# Side-chain substitutions in a minibinder against a MEDS domain-containing protein

The target is a MEDS domain-containing protein from Nitrospirota.

Target sequence: MPASGLRGIPDIPLGSHHCTFYRHSKEFLRMSASFLKAGLVNHEACVWILPSPVTFESAVYELSKHGLDGAELQATKQLQILSAHDCYFSTSLFDADAALNRLVSLFGVARQLGYRSIRAAGGPGPFLSEGRRRAFMRYEQHATEVIARHPCIGLCCYPSPHCLPATEIFDIMSTHPRAFLRTHDGWATV

Starting binder sequence: MSDDDLDEEESKKDKKFWIKQFKILLKENKGSKNYPYLIKRLMKVLSLYGVSDSEIKRIKKEAKR

The two are predicted to dock like this:
Amino acid sequence: MPASGLRGIPDIPLGSHHCTFYRHSKEFLRMSASFLKAGLVNHEACVWILPSPVTFESAVYELSKHGLDGAELQATKQLQILSAHDCYFSTSLFDADAALNRLVSLFGVARQLGYRSIRAAGGPGPFLSEGRRRAFMRYEQHATEVIARHPCIGLCCYPSPHCLPATEIFDIMSTHPRAFLRTHDGWATV
Amino acid sequence: MSDDDLDEEESKKDKKFWIKQFKILLKENKGSKNYPYLIKRLMKVLSLYGVSDSEIKRIKKEAKR
Repeated sequence: MPASGLRGIPDIPLGSHHCTFYRHSKEFLRMSASFLKAGLVNHEACVWILPSPVTFESAVYELSKHGLDGAELQATKQLQILSAHDCYFSTSLFDADAALNRLVSLFGVARQLGYRSIRAAGGPGPFLSEGRRRAFMRYEQHATEVIARHPCIGLCCYPSPHCLPATEIFDIMSTHPRAFLRTHDGWATV
Repeated sequence: MSDDDLDEEESKKDKKFWIKQFKILLKENKGSKNYPYLIKRLMKVLSLYGVSDSEIKRIKKEAKR
């Protein structure tokens, strides 16, 4: 079972889809970079989906704090860094089937390159409409099923729970079997 | 930098926030398909942030009123 890279979280079984929450961009970067590093140093391919306003430059900088060269990792295709906008919201209508097909295609590329497993971290950022939220949550439900059939682990990061309406939090927790929450003493699984 | 750990003030805010979500779940979502599952998950969250079993029971009792 792959290591989580998060203090307090034990090794994660392949096929797992987890959710978590972040308060601000720095928290997203630190936790997701730590999670992805655990894969990058263990011959996994990684996908990093950056929610607005997190920039590619800040993601590469965060990796450098771990002694990792983000430019080199992208050149070898071990790491793919994408924006949430381009992945999910590049058109006015969210297309869940296209997003799911992209996910499957990323898994295929990683296998062709010989990586043992795939680790994905990222999230949609704040939802601008109820319609986008509902469409994205439908995609997440299918993504959980796809991930369960592949040698991969996913970490879906959502903006601070203080910014989310209760129904959104309930939907997120209902679509992810486990959640990682930050405590005064590292991370815990619920 | 141990920025992964919540400080005392952040912990208090998260505790209050999750108690509020638990109360909302109890009052407004009893008929939902996921209600029993979410109740168990949120009880674990409350325990994580230091809400005692007795306080959780009190909150559940109050939501029935």

Every structure and binding outcome described here is a computational prediction, not a measurement.

1. The first mutant combines Asp3Phe, Asp5Thr, Lys13Tyr and Lys23Arg. In the starting binder, which is the initial reference, Asp3 hydrogen-bonds through its backbone to target Arg30 and Arg182, and Asp5 forms a salt bridge with target Arg7. Lys13 grazes target His162, and Lys23 has no steady partner. The mutant probably binds about as strongly as the reference, which stays in place. Thr5 gives up the salt bridge, Phe3 lies against target Arg30, and Tyr13 meets target His162. New packing may offset the lost polar contacts.

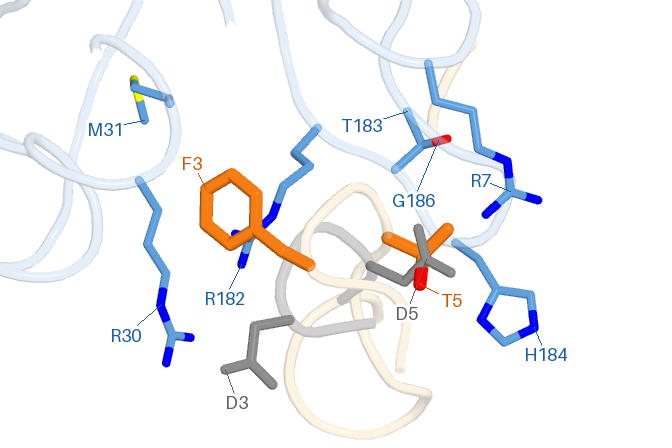
Asp5Thr and Asp3Phe near target Arg7, Arg30, Arg182 and His184, with old side chains gray, new ones orange and target residues blue. The close-ups each come from a single predicted structure, whose polar contacts are dashed; only those that persist from model to model count as bonds in the text.

2. Next come Asp3Glu, Leu6Arg, Gln21Thr and Leu48Lys. Binder Asp3 lies by target Arg30, Leu6 against target Arg182 and Thr183, Gln21 against target Ile169, and Leu48 against target Leu181, Thr183 and Ala188. Predicted binding is reduced, and the set is dropped. Arg6 pairs with target Glu27 but approaches the like-charged target Arg23, and loses its backbone hydrogen bond to target Thr183. Lys48 retains only target Ala188. Positive charge may suit neither site, although neither substitution is isolated.

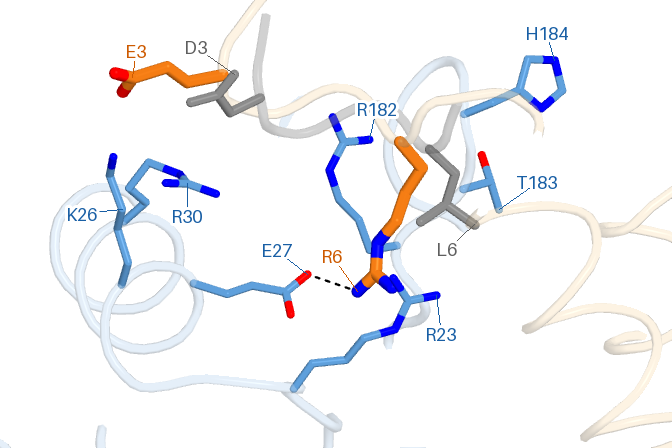
Leu6Arg and Asp3Glu near target Arg23, Glu27, Arg30 and Thr183.

3. Lys13Arg alters a residue in the binder's first helix that only brushes target His162. Modelled binding surpasses that of the reference, and this mutant becomes the new reference. Arg13 rests against the histidine, despite coming near the positive target Arg23. Its broad, flat guanidinium group plausibly offers the ring more surface than lysine does.

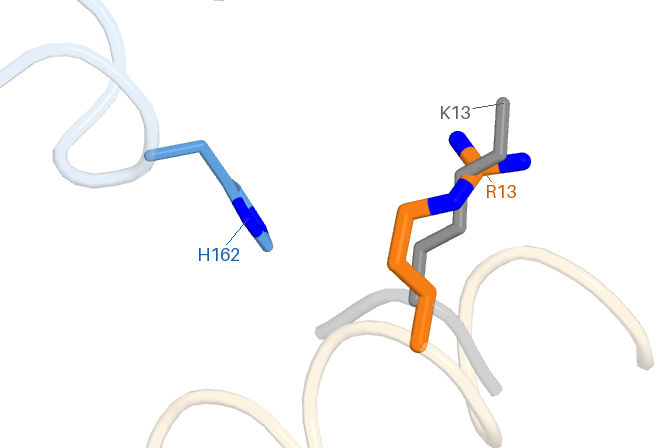
Lys13Arg beside target His162.

4. Asp14Glu, Phe17Leu, Gln21Leu and Leu42Ile are made together. In the first helix, binder Asp14 hydrogen-bonds to target His162, Phe17 touches target Pro161, His162 and Ile169, and Gln21 touches target Ile169. In the second, Leu42 meets target Met173. The interface is predicted to bind better, and all four substitutions are carried forward. Glu14 keeps the hydrogen bond and adds packing, while Leu17 still covers target Pro161 and His162. Leu21 spans target Ala166, Ile169 and Phe170, and Ile42 also reaches that phenylalanine. Replacing a polar amide with leucine on this nonpolar helix face is an attractive explanation, but the gain belongs to the set.

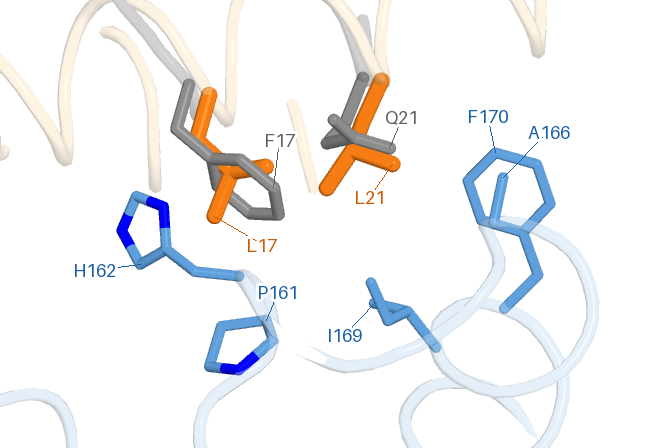
Phe17Leu and Gln21Leu against target Pro161, His162, Ala166, Ile169 and Phe170.

5. Tyr37Arg replaces a ring in the binder's second helix that leans on target Ser174. Computed affinity turns out essentially unchanged, so the reference stands. Arg37 hydrogen-bonds to the backbone of target Pro177, while binder Arg41 loses its bond to the same residue. One donor appears simply to stand in for another.

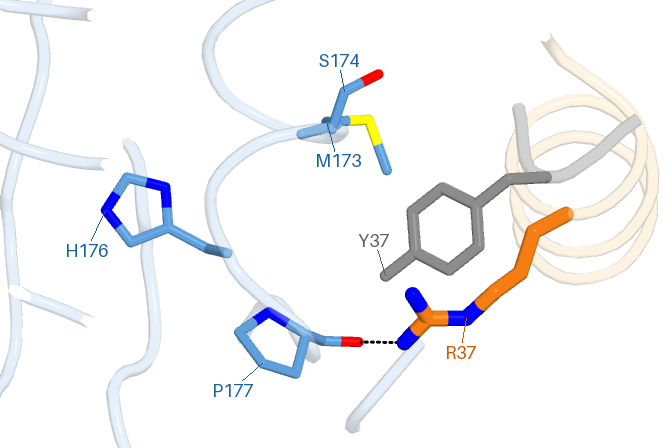
Tyr37Arg near target Ser174 and Pro177.

6. Lys16Glu reverses a charge in the binder's first helix, at a residue with no lasting target contact. Mutant and reference are predicted to be equivalent, and lysine stays. Glu16 also finds no partner, which probably explains why its charge matters so little.

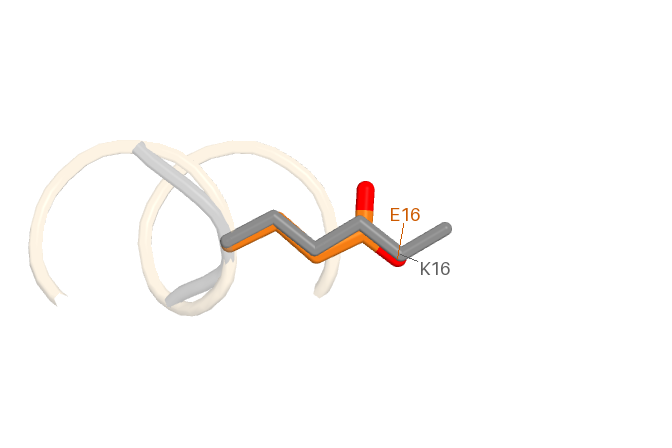
Lys16Glu, with no target residue close enough to be drawn.

7. Ser2Asp adds an acid near the binder's N terminus, where serine skims target Arg7 and Arg182. This mutant probably binds as strongly as the reference and is not retained. Asp2 forms a salt bridge with target Arg182. Binder Asp4 and Asp5 already pair with that arginine in the reference, so another acid may have little to add.

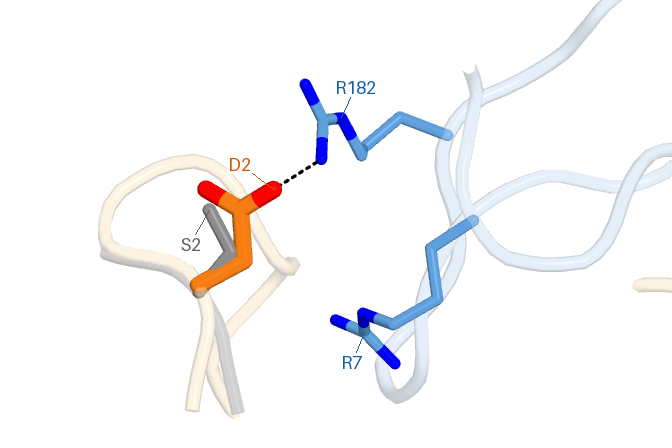
Ser2Asp near target Arg7 and Arg182.

8. This mutant carries Glu14Trp, Leu17Asn, Leu25Gly and Asn34Ser. Binder Glu14 and Leu17 both engage target His162, Leu25 lies against target Phe170, and Asn34 touches target Ser174. Predicted binding is greatly reduced, and the set is discarded. Trp14 loses the hydrogen bond to the histidine, and Asn17 shifts to target Cys163. Gly25 scarcely reaches target Phe170, and Ser34 has no steady contact. Uncovering both the histidine and the phenylalanine is a likely cause, and glycine may also destabilize the binder's helix.

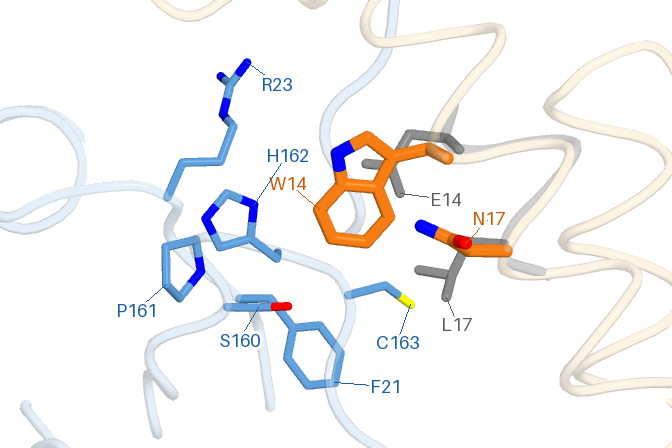
Glu14Trp and Leu17Asn near target Phe21, Arg23, Pro161, His162 and Cys163.

9. Asn34Ser is now made alone, shortening the binder loop residue that touches target Ser174. Modelled binding resembles that of the reference, which is kept. Ser34 makes only glancing contact, while binder Leu38 now reaches target Ser174. This tolerance suggests that the previous mutant's loss came mainly from its other substitutions.

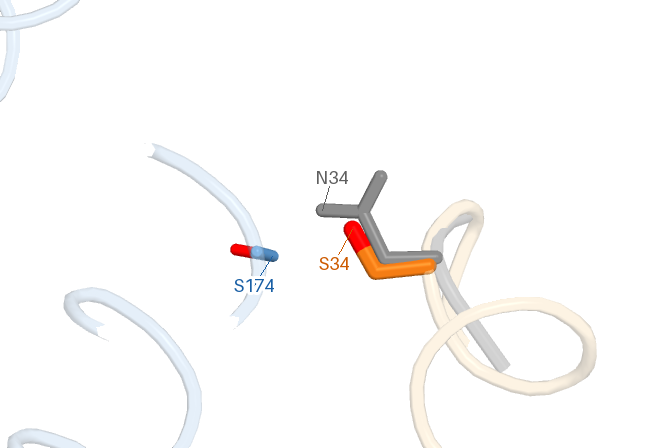
Asn34Ser beside target Ser174.

10. Leu17Tyr, Ile24Met, Val45Ala and Tyr49Trp involve both binder helices. Leu17 covers target Pro161 and His162, Ile24 meets target Ala166 and Phe170, Val45 sits against target Leu181 and Val190, and Tyr49 hydrogen-bonds to the backbone of target Arg182. The interface is predicted to bind worse, and none is adopted. Tyr17 trades its packing for a hydrogen bond to the backbone of target Leu164, and Met24 loses target Phe170. Ala45 hardly reaches its partners, while Trp49 exchanges its hydrogen bond for contact with target Leu181. Poorer nonpolar fit at several sites may be responsible.

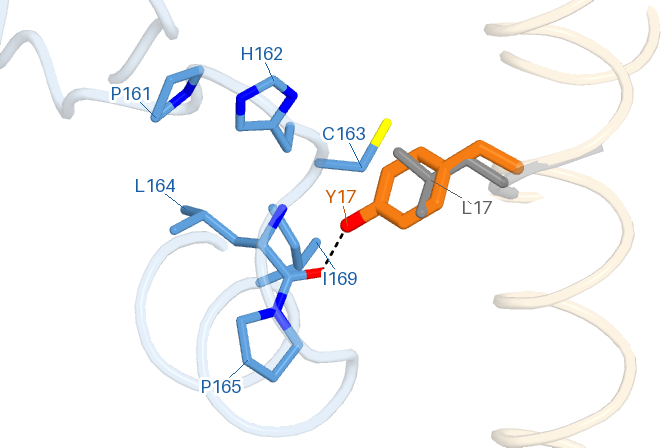
Leu17Tyr near target Pro161, His162 and Leu164.

11. Val45Ala on its own trims the binder side chain that lies against target Leu181 and Val190. Computed affinity turns out far lower, so valine remains. Ala45 retains target Val190 but loses Leu181, and the distant binder Asp4 loses its salt bridge with target Arg30. Valine's branches probably fill space against these hydrophobic strand residues that a methyl group leaves empty. The loss is larger than in the preceding mutant, where Trp49 may have partly compensated by covering target Leu181.

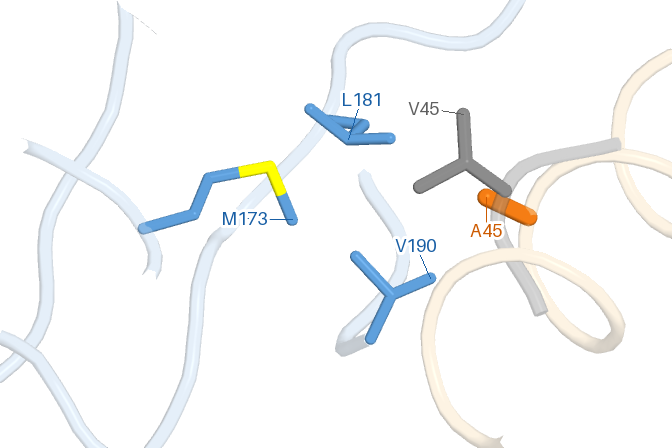
Val45Ala near target Met173, Leu181 and Val190.

12. Glu10Gln neutralizes an acid in the binder's first helix that forms a salt bridge with target Arg23. The two designs are predicted to be equivalent, and glutamate stays. Gln10 only grazes the arginine. The ion pair evidently contributes little, perhaps because water competes well for both charges.

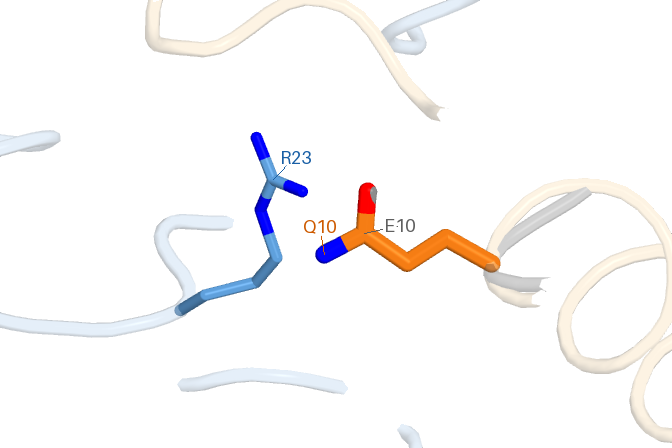
Glu10Gln beside target Arg23.

13. Lys33Pro falls in the loop between the binder's helices, where lysine makes no steady contact with the target. The mutant probably binds as strongly as the reference and is not carried forward. Pro33 likewise stays clear of the target, and the loop seems to accommodate its rigid ring.

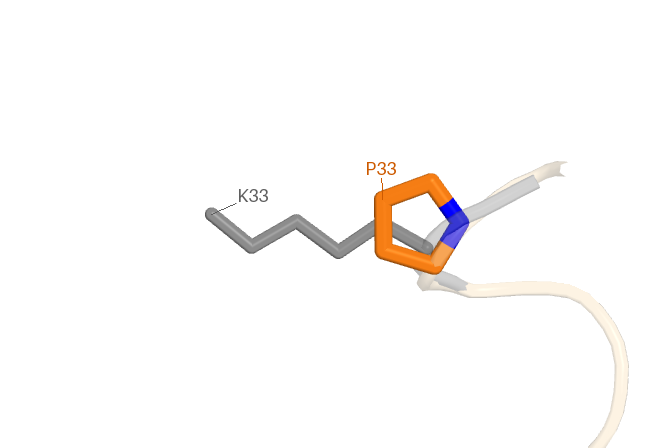
Lys33Pro, with no target residue near enough to be shown.

14. Leu17Ala, Asn34Ser, Tyr37Asp and Val45Ile are combined. Binder Leu17 contacts target Pro161 and His162, Asn34 and Tyr37 touch target Ser174, and Val45 meets target Leu181 and Val190. Predicted binding is reduced, and the reference stands. Ala17 loses the proline, Asp37 has no steady partner, and Ser34 hydrogen-bonds to target Ser174. Ile45 keeps both of valine's partners. Since Asn34Ser is tolerated alone, the small side chain at position 17 is a reasonable suspect, but crowding by Ile45 or the charge of Asp37 cannot be excluded.

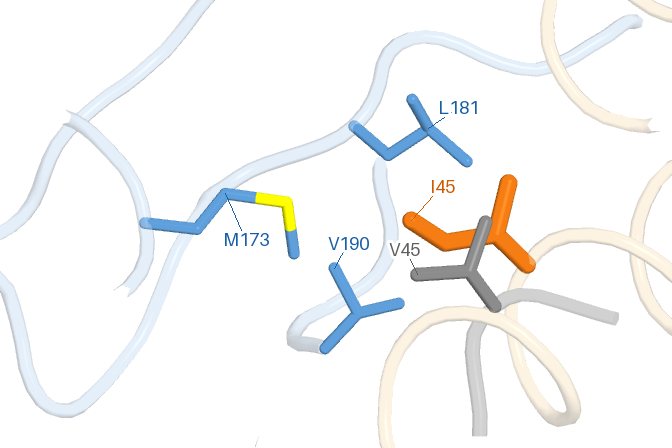
Val45Ile near target Met173, Leu181 and Val190.

15. Glu14Asn shortens and neutralizes a binder residue that both hydrogen-bonds to and lies against target His162. Modelled binding resembles that of the reference, so glutamate is kept. Asn14 preserves the hydrogen bond without the packing. A polar partner for the histidine appears sufficient, with no need for negative charge.

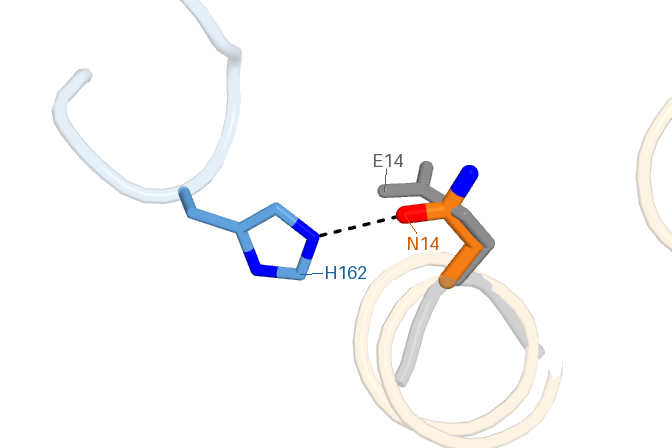
Glu14Asn beside target His162.

16. Asp4Gly removes a side chain from the binder's N-terminal loop. Asp4 forms salt bridges with target Arg30 and Arg182, sits near the like-charged target Glu27, and makes backbone hydrogen bonds to target Arg23 and Arg182. The interface is predicted to bind no differently, and the reference is retained. Gly4 keeps the backbone bonds, and binder Asp3 takes over the pairing with target Arg30. The acids in this loop seem partly interchangeable.

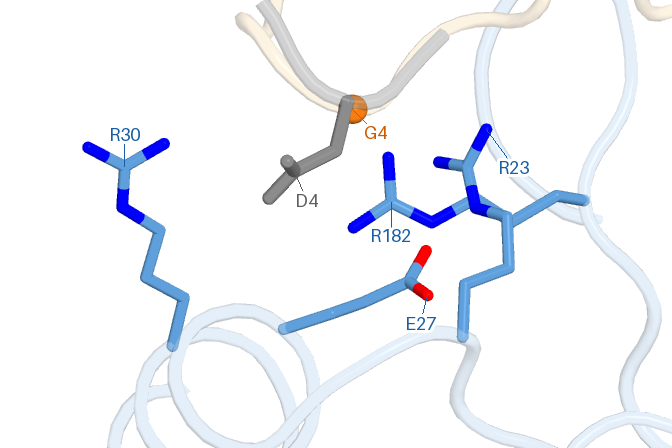
Asp4Gly among target Arg23, Glu27, Arg30 and Arg182.

17. Arg41Gln alters a residue in the binder's second helix that hydrogen-bonds to the backbone of target Met173, His176, Pro177 and Val190. Computed affinity turns out about the same, and arginine stays. Gln41 keeps only the bond to target Val190, while binder Tyr37 gains one to the backbone of target His176. That may compensate in part, but the contacts do not fully explain the tolerance.

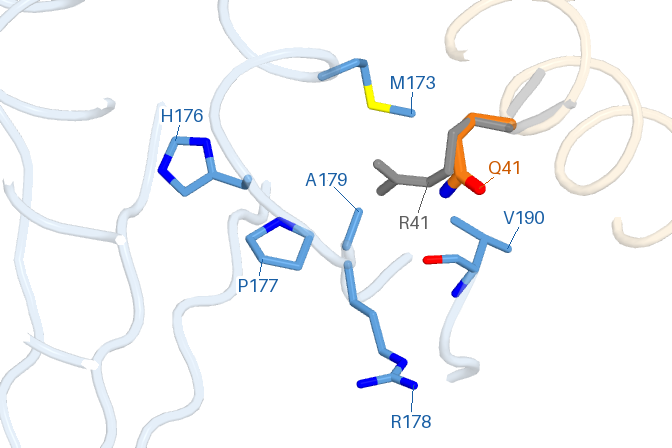
Arg41Gln near target Met173, His176, Pro177 and Val190.

18. Tyr37Asn puts a small amide in place of the binder ring beside target Ser174. Predicted binding is equivalent to that of the reference, which is unchanged. Asn37 makes no steady target contact. With tyrosine, arginine and asparagine all faring alike, this position appears peripheral.

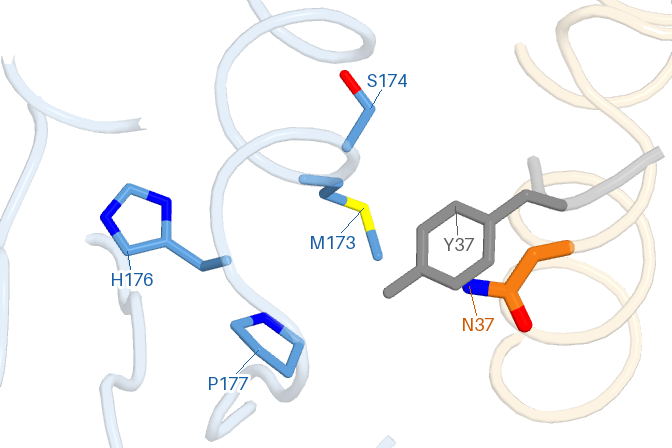
Tyr37Asn near target Ser174 and Pro177.

The best design overall is mutant 4, which carries Lys13Arg, Asp14Glu, Phe17Leu, Gln21Leu and Leu42Ile. It is predicted to bind more strongly than the starting binder, with a confidently modelled interface.

Final binder sequence: MSDDDLDEEESKREKKLWIKLFKILLKENKGSKNYPYLIKRIMKVLSLYGVSDSEIKRIKKEAKR

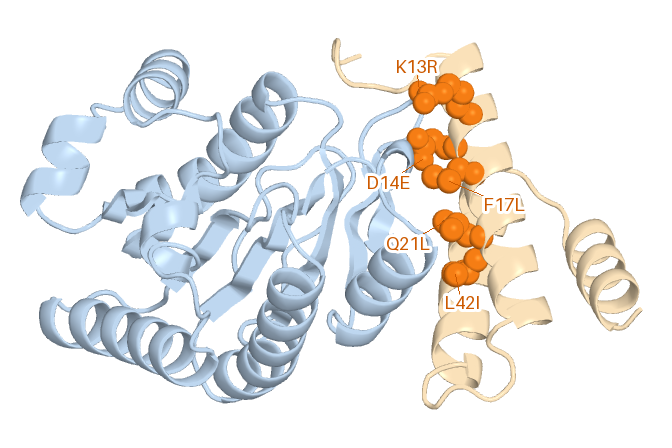
The final complex, with the target pale blue, the binder pale orange and side chains that differ from the start as orange spheres.

The predictions favor close nonpolar cover of two target surfaces. The helix face bearing target Ala166, Ile169, Phe170 and Met173 is met by binder Trp18, Leu21, Ile24, Leu25, Leu38 and Ile42. The strand surface around target Leu181, Ala188 and Val190 is met by binder Val45 and Leu48. Valine at position 45 has the clearest individual support, since alanine there is predicted to cost a great deal.

Around target Pro161 and His162, the models favor arginine over lysine at binder position 13, along with a hydrogen-bonding side chain at 14 and a medium-sized hydrophobe such as leucine at 17. The binder's acidic N-terminal loop complements the target's arginines and holds on through backbone hydrogen bonds, though individual salt bridges appear dispensable. Binder positions 10, 16, 33, 34, 37 and 41 tolerate the single substitutions tried.

The predictions chiefly argue against shrinking the nonpolar contact residues. On the weaker evidence of combined substitutions, they also disfavor tryptophan at binder position 14, small or polar residues at 17, glycine at 25, and positive charge in place of Leu6 or Leu48.